A helical glycine, flanked by leucines on neighboring turns, marks this site on the DUF1659 domain-containing protein from Peptoniphilus. The binder is an antibody Fv. Nothing here comes from an assay: structures and effects on binding are all model predictions.

Target sequence: MAVNVNDKKIMLKTVTSNTNPDGTVKKRSITVRNIDNNATNDSLYALSKGVGSLVDGSLASSSKITEEVFEEQA

Starting design: VH: EVQLVQSGAEVKKPGSSVKVSCKASGGTLSSDWASWVRQAPGQGLEWMGVILLVENLANYAQKFQGRVTITADESTSTAYMELSSLRSEDTAVYYCARYRRGRTGRDFIAYWGQGTLVTVSS VL: NFMLTQPHSVSESPGKTVTISCTRSSGSIDYSPVQWYQQRPGSAPTTVIYDGSNRPSGVPDRFSGSIDSSSNSASLTISGLKTEDEADYYCQSLELENLYLVFGGGTKLTVL

Folding the sequences together gives this model.
Amino acid sequence: MAVNVNDKKIMLKTVTSNTNPDGTVKKRSITVRNIDNNATNDSLYALSKGVGSLVDGSLASSSKITEEVFEEQA
Amino acid sequence: EVQLVQSGAEVKKPGSSVKVSCKASGGTLSSDWASWVRQAPGQGLEWMGVILLVENLANYAQKFQGRVTITADESTSTAYMELSSLRSEDTAVYYCARYRRGRTGRDFIAYWGQGTLVTVSS
Amino acid sequence: NFMLTQPHSVSESPGKTVTISCTRSSGSIDYSPVQWYQQRPGSAPTTVIYDGSNRPSGVPDRFSGSIDSSSNSASLTISGLKTEDEADYYCQSLELENLYLVFGGGTKLTVL
């Protein structure tokens, strides 16, 4: 029996990096929820840059997280 | 110096819609974010939503979900807010805010438009 | 989401010092920048403090901001009070995971 994707959620993970006074690098991860499933990768990267501008440090990475909920096909 | 100029005051009937504009001019903004905030007579500031202008990516406060639409024209540096199904309690001054990077490197110095009074009465 | 709680009003005499508190209900006050806005009657708000403690150009140095992690609060302090400081003051922070701005309820400052 095949399974179907019942629900799909897209989230955007933005990682910023900052240098502590002792010279070590500290990273901060911010995951933005409730993103339109039709958002393009270019739009998501621009959103990461926008989110990154609201916190300390510089943009280190931008990642799309996709959650797909399976259900059994009858 | 950045100046935000909003469209003029409006008088509306219940059940109608209003669209307010906010154009940035003069100076440089370091951020593509714009916020819409309203203030009913004698009340505090109430956030309505935010938009990333370049991508037309908007997010709204839950209270306004389904009634508010925030859009932008990046080429003219103009943001728009449209509120539908107006009620008397929507009578307020509507403000836009845009942001500039401070000396600490964060984009949180808000510049505010002059406000747009929307009066909803029958 | 979280709330920001401010006193409804404060008052103090000219030349004195007043402090306005802004307490975050859940999550750390340190996770997001805190702004303070001044609004005189009939006018748009203006920024007096951003990112906890920074003053925009043109804001007098008698305005200062601080963050207290142990009480989970931000504070706006105005020293050398002038009658022109009589206004409403709002704190504001961000809930970054939903791109949500949170405002305090506002504090009316009276200078007597």

Numbering is sequential along each chain. Binder residues are labeled heavy or light; all others are the target's.

## Variant 1

Heavy Trp33 to Leu, heavy Arg106 to Trp and light Glu97 to Arg are combined. Originally, the tryptophan covers Leu47, Gly50 and Leu54 and hydrogen-bonds to the Gly50 backbone; the arginine touches Val55 and salt-bridges Asp56; the glutamate pairs backbones with Arg33. The variant scores below the start, which remains the running best. No reliable pose emerges to explain why.

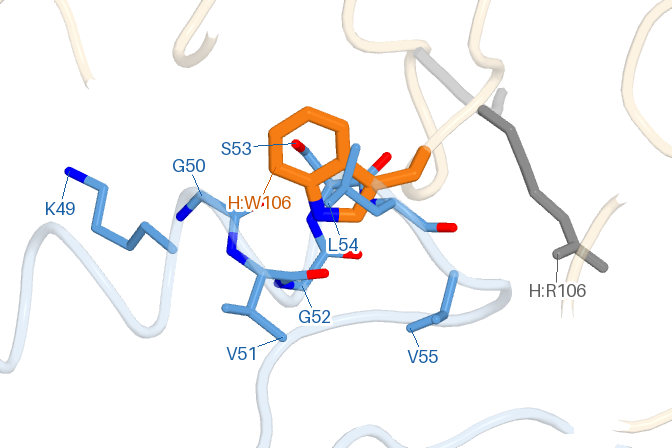
Heavy Arg106 to Trp, overlaid on the earlier pose near Ser53 and Val55, with the old side chain gray, the new orange and target residues blue. Throughout, dashed lines are the polar contacts of just the one model drawn; the text counts only contacts that most of the models share.

## Variant 2

Heavy Trp33 to Asn, heavy Asp107 to Asn and heavy Phe108 to Ser replace partners of Gly50, Ser53 and Leu54, respectively. Together they are predicted to impair binding severely. The pose is uncertain, but losing two aromatic rings plausibly leaves Leu54 poorly covered.

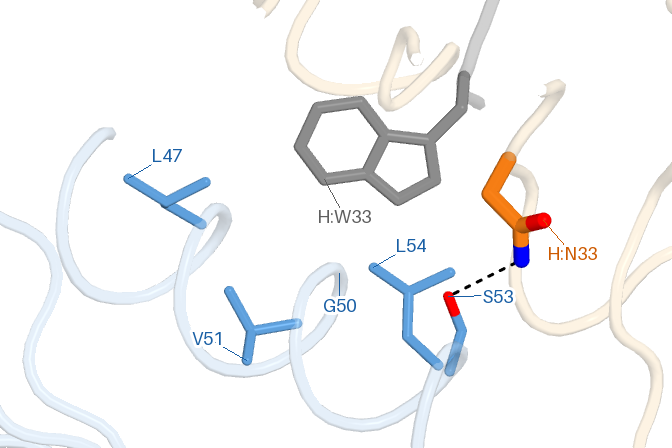
Heavy Trp33 to Asn beside Leu47, Gly50 and Leu54.

## Variant 3

Light Leu96 to Val shortens a side chain lying against Ile30 and Leu54, and light Glu97 to Val changes the backbone partner of Arg33. The calculation disfavors the pair. Adjacent branched valines might reshape the loop, though no dependable structure shows this.

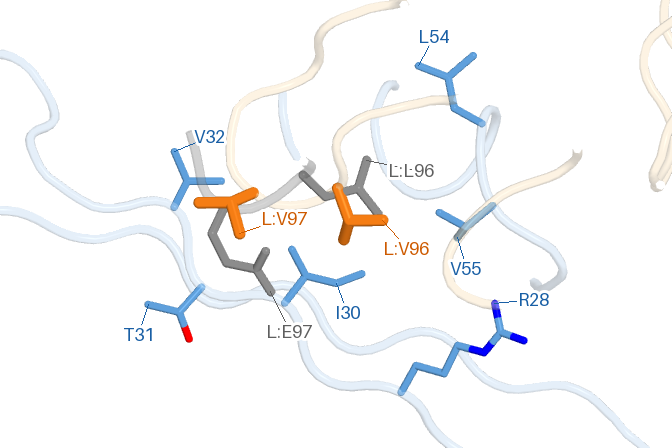
Light Leu96 to Val and light Glu97 to Val near Ile30 and Val32.

## Variant 4

Heavy Glu55 to Asp, heavy Leu57 to Ala and light Tyr31 to Ser shrink three residues. The glutamate hydrogen-bonds to Ser43 and touches Ala46, the leucine grazes Ser43 and Leu47, and the tyrosine's backbone bonds to Arg28. Predicted binding diminishes. The new contacts are unresolved; aspartate may fall short of Ser43.

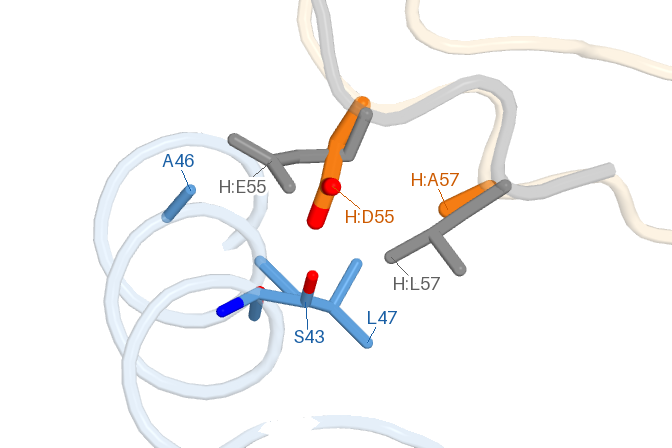
Heavy Glu55 to Asp and heavy Leu57 to Ala on the earlier pose, by Ser43 and Leu47.

## Variant 5

Heavy Trp33 to Phe, heavy Glu55 to Tyr and heavy Leu57 to Ile alter residues facing the helix from Ser43 to Leu54. The set is predicted to be damaging. Its placement is unclear, but phenylalanine cannot donate the hydrogen bond to Gly50, which may contribute.

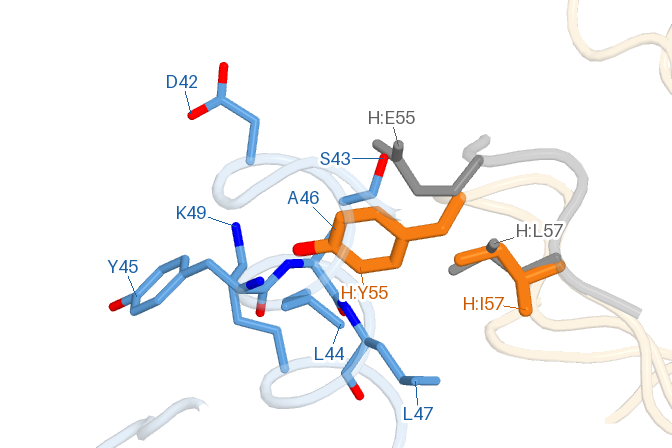
Heavy Glu55 to Tyr and heavy Leu57 to Ile on the earlier pose, by Ser43, Ala46 and Leu47.

## Variant 6

Heavy Trp33 to Tyr, heavy Asp107 to Lys and light Tyr31 to Arg exchange hydrogen-bond partners of Gly50, Ser53 and Arg28. This scores below the running best. Without a trustworthy pose, the altered ring and added positive charge both remain possible causes.

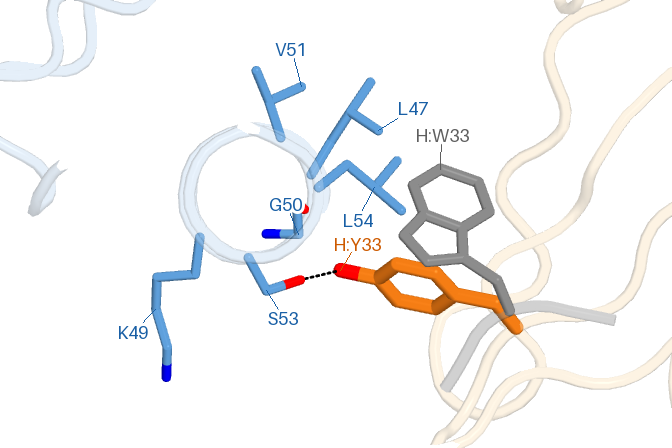
Heavy Trp33 to Tyr near Gly50 and Leu54.

## Variant 7

Heavy Trp33 to Phe and light Leu96 to Ser change two side chains that meet Leu54. They are predicted to diminish binding. No firm geometry results; the smaller ring may cover the helix less well.

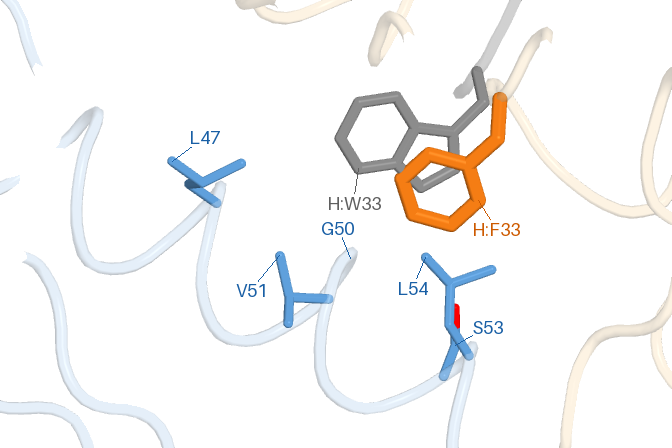
Heavy Trp33 to Phe beside Leu47, Gly50 and Leu54.

## Variant 8

Heavy Trp33 to Phe and light Leu96 to Ser recur with heavy Arg101 to Ser, at a position that only brushes Ser53. The calculation disfavors this set too. The pose stays unsettled, and removing the peripheral arginine evidently does not rescue the pair.

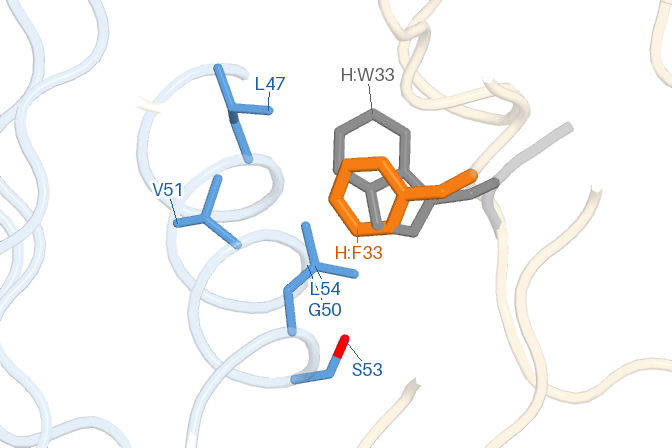
Heavy Trp33 to Phe near Gly50 and Ser53.

## Variant 9

Heavy Trp33 to Tyr, light Leu94 to Gly and light Leu99 to Lys replace two residues contacting Leu54 and one contacting Val32. Predicted binding falls sharply. The complex is poorly defined, but deleting one nonpolar side chain and making another charged probably erodes hydrophobic packing.

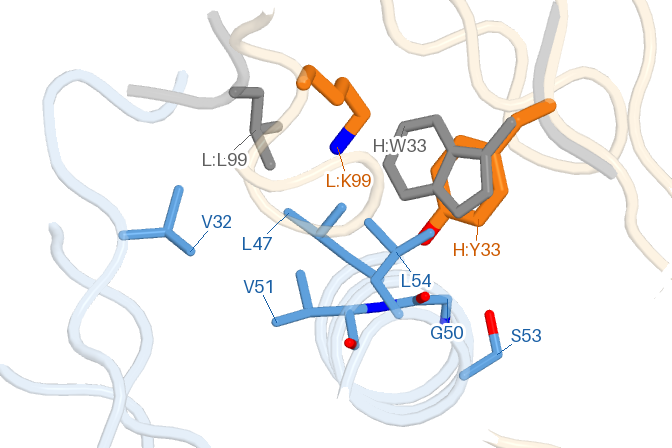
Heavy Trp33 to Tyr and light Leu99 to Lys on the earlier pose, near Val32, Gly50 and Leu54.

## Variant 10

Heavy Glu55 to Asp and light Glu97 to Asp shorten the partners of Ser43 and Arg33. The variant scores below the running best and has no clear pose. Since charge is conserved, reach or loop conformation is the likelier cause.

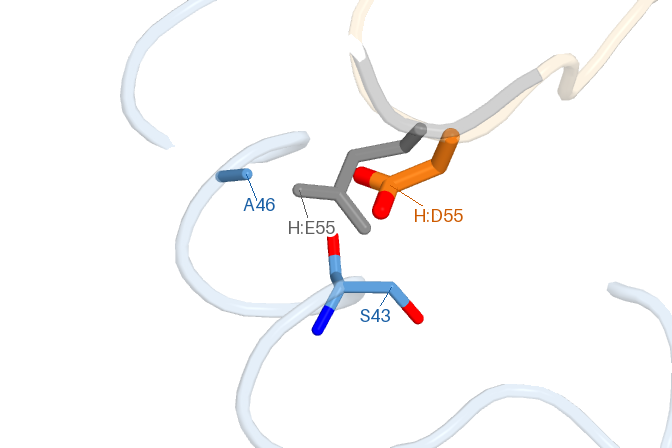
Heavy Glu55 to Asp beside Ser43 and Ala46.

## Variant 11

Heavy Trp33 to Gly removes the ring over Gly50, while heavy Leu57 to Thr alters a marginal neighbor of Leu47. The pair is predicted to be highly damaging. Contacts cannot be assigned, though a gap in place of the indole would be costly.

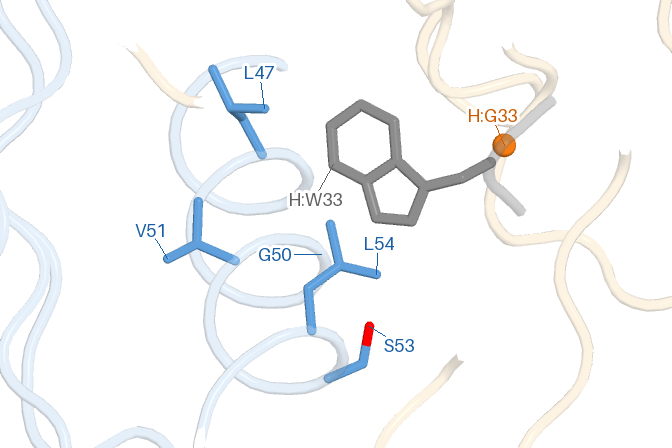
Heavy Trp33 to Gly opposite Gly50 and Leu54.

## Variant 12

Heavy Glu55 to Tyr and light Glu97 to Asp revisit the residues bonded to Ser43 and Arg33. They are predicted to impair binding. Tyrosine may fit poorly beside Ser43, but the modeled complex is too uncertain to tell.

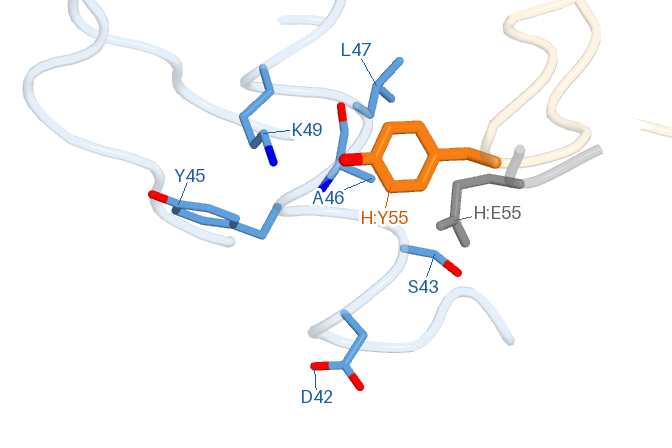
Heavy Glu55 to Tyr on the earlier pose, near Ser43 and Ala46.

## Variant 13

Light Tyr31 to Arg and light Glu97 to Asp change residues whose backbones bond to Arg28 and Arg33. The combination is disfavored by the calculation. No secure pose results, and those backbone contacts do not explain the decline.

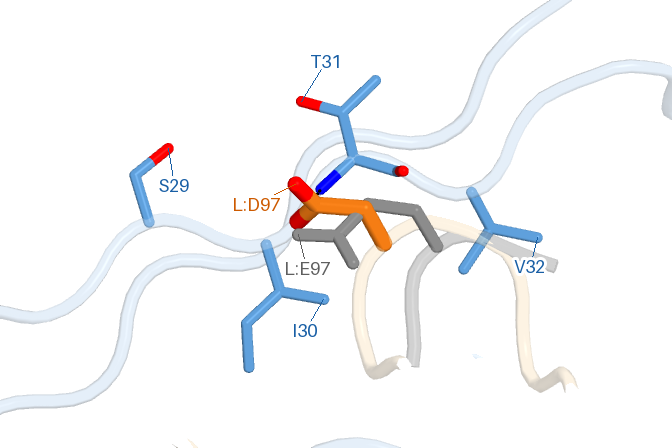
Light Glu97 to Asp near Thr31 and Val32.

## Variant 14

Heavy Asp107 to Leu, light Tyr31 to Ser and light Leu96 to Ser come together. Beforehand, the aspartate hydrogen-bonds to Ser53, the tyrosine's backbone meets Arg28, and the leucine rests on Ile30 and Leu54. The mutations are predicted to boost binding greatly, and all three enter the running best.

Heavy Leu107 keeps the backbone bond to Ser53 and trades the side-chain bond for packing against Ser53 and Leu54. Light Ser31 retains its backbone bond, and light Ser96 also hydrogen-bonds to Arg28. Elsewhere, heavy Asn59, heavy Gln65 and heavy Tyr99 reach Val32, Asn34 and Leu54, respectively. Heavy Phe108 leaves Leu54, while light Glu97 and light Asn98 lose their bonds to Arg33 and Asn34. Leucine probably suits the nonpolar helix face better than a carboxylate, though no mutation is isolated.

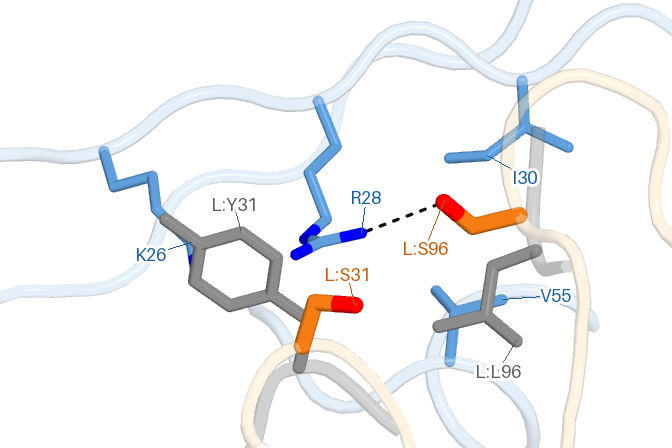
Light Leu96 to Ser and light Tyr31 to Ser near Lys26, Arg28 and Ile30, with the old binder overlaid on the new pose.

## Variant 15

Heavy Leu57 to Ile affects a residue now lying against Ser43 and Leu47, and heavy Tyr99 to Thr removes a ring touching Leu54. The variant scores far below the new running best. It lacks a credible pose; reduced packing at either end of the helix could be responsible.

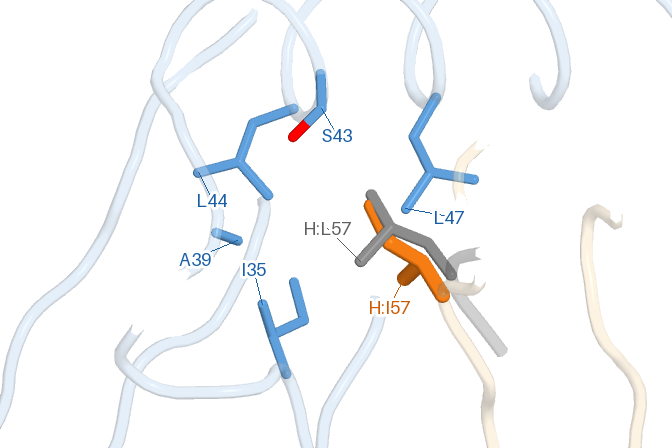
Heavy Leu57 to Ile near Ala39, Ser43 and Leu47.

## Variant 16

Heavy Arg106 to Thr replaces the salt-bridge partner of Asp56, and light Ser96 to Glu a hydrogen-bond partner of Arg28. The pair is predicted to improve binding and is carried forward.

Light Glu96 lies along Arg28 and forms a salt bridge, whereas heavy Thr106 scarcely reaches Asp56. Heavy Trp33 regains its bond to Gly50 while leaving Leu47, and light Ser31 loses its bond to Arg28. The new charge pair may be worth more than the old, although either mutation could drive the gain.

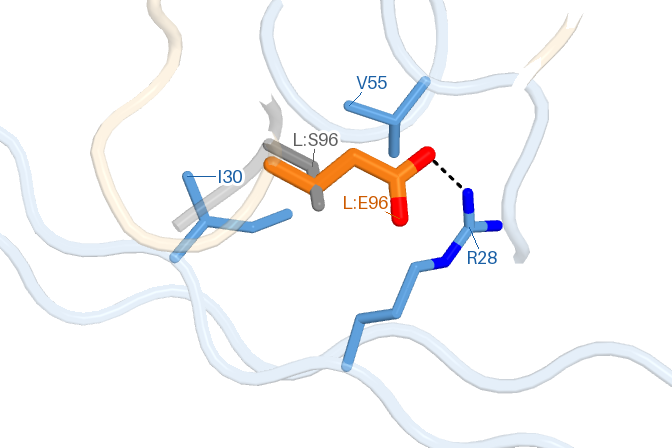
Light Ser96 to Glu beside Arg28, Ile30 and Val55.

## Variant 17

Heavy Trp33 to Phe, heavy Arg103 to Lys and light Glu96 to Gly are combined. The tryptophan covers Gly50, Val51 and Leu54, the arginine has no persistent contact, and the glutamate pairs with Arg28. The calculation strongly disfavors the variant.

Heavy Phe33 touches Leu47, Gly50 and Leu54 without a hydrogen bond, heavy Lys103 stays unengaged, and light Gly96 merely skims Ser29 and Ile30. Losing both the Gly50 bond and the Arg28 salt bridge probably outweighs new packing elsewhere against Leu44, Ala46 and Asp56.

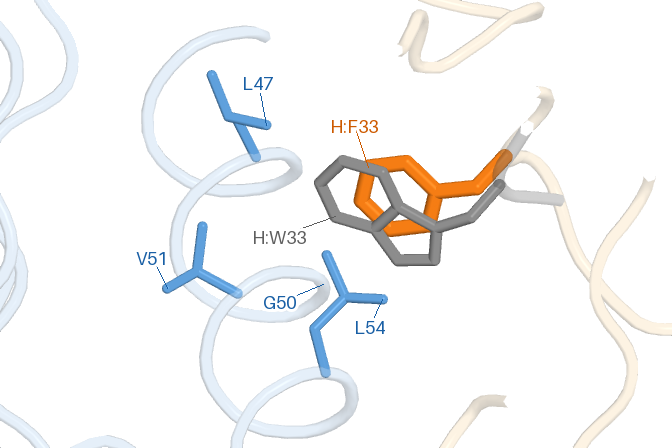
Heavy Trp33 to Phe by Leu47, Gly50, Val51 and Leu54.

## Design and site

Variant 16 is the overall best, with predicted binding far above the start. It carries heavy Arg106 to Thr, heavy Asp107 to Leu, light Tyr31 to Ser and light Leu96 to Glu.

Final design: VH: EVQLVQSGAEVKKPGSSVKVSCKASGGTLSSDWASWVRQAPGQGLEWMGVILLVENLANYAQKFQGRVTITADESTSTAYMELSSLRSEDTAVYYCARYRRGRTGTLFIAYWGQGTLVTVSS VL: NFMLTQPHSVSESPGKTVTISCTRSSGSIDSSPVQWYQQRPGSAPTTVIYDGSNRPSGVPDRFSGSIDSSSNSASLTISGLKTEDEADYYCQSLEEENLYLVFGGGTKLTVL

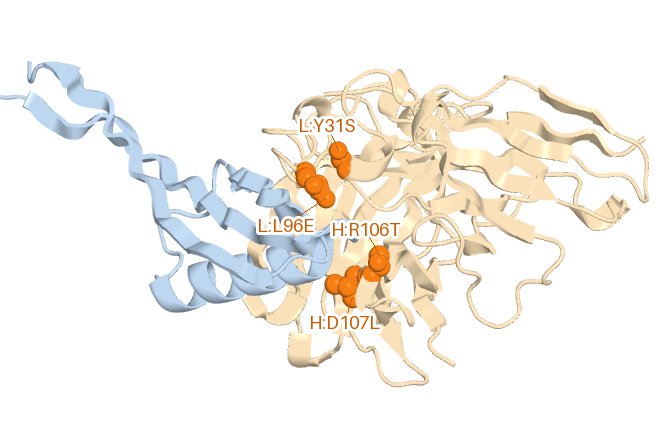
The final complex, with the target pale blue, the binder pale orange and side chains differing from the start as orange spheres.

The predictions favor tryptophan at heavy 33, where Gly50's lack of a side chain lets the indole approach and hydrogen-bond to the backbone. Every variant replacing it scores lower, although none changes it alone. Around it, they favor nonpolar or aromatic cover: heavy Tyr99, heavy Leu107 and light Leu99 on Leu54, heavy Leu52 and heavy Leu57 on Leu47, and light Leu94 on Val55.

At the edges, the favored design places glutamates at heavy 55, facing Ser43, and light 96, facing Arg28, while light Glu97 pairs backbones with Thr31. The Asp56 salt bridge appears dispensable in that setting. The predictions argue most strongly against combinations that shrink the side chains covering Gly50 and Leu54 or replace hydrophobic contacts with polar ones around the tryptophan.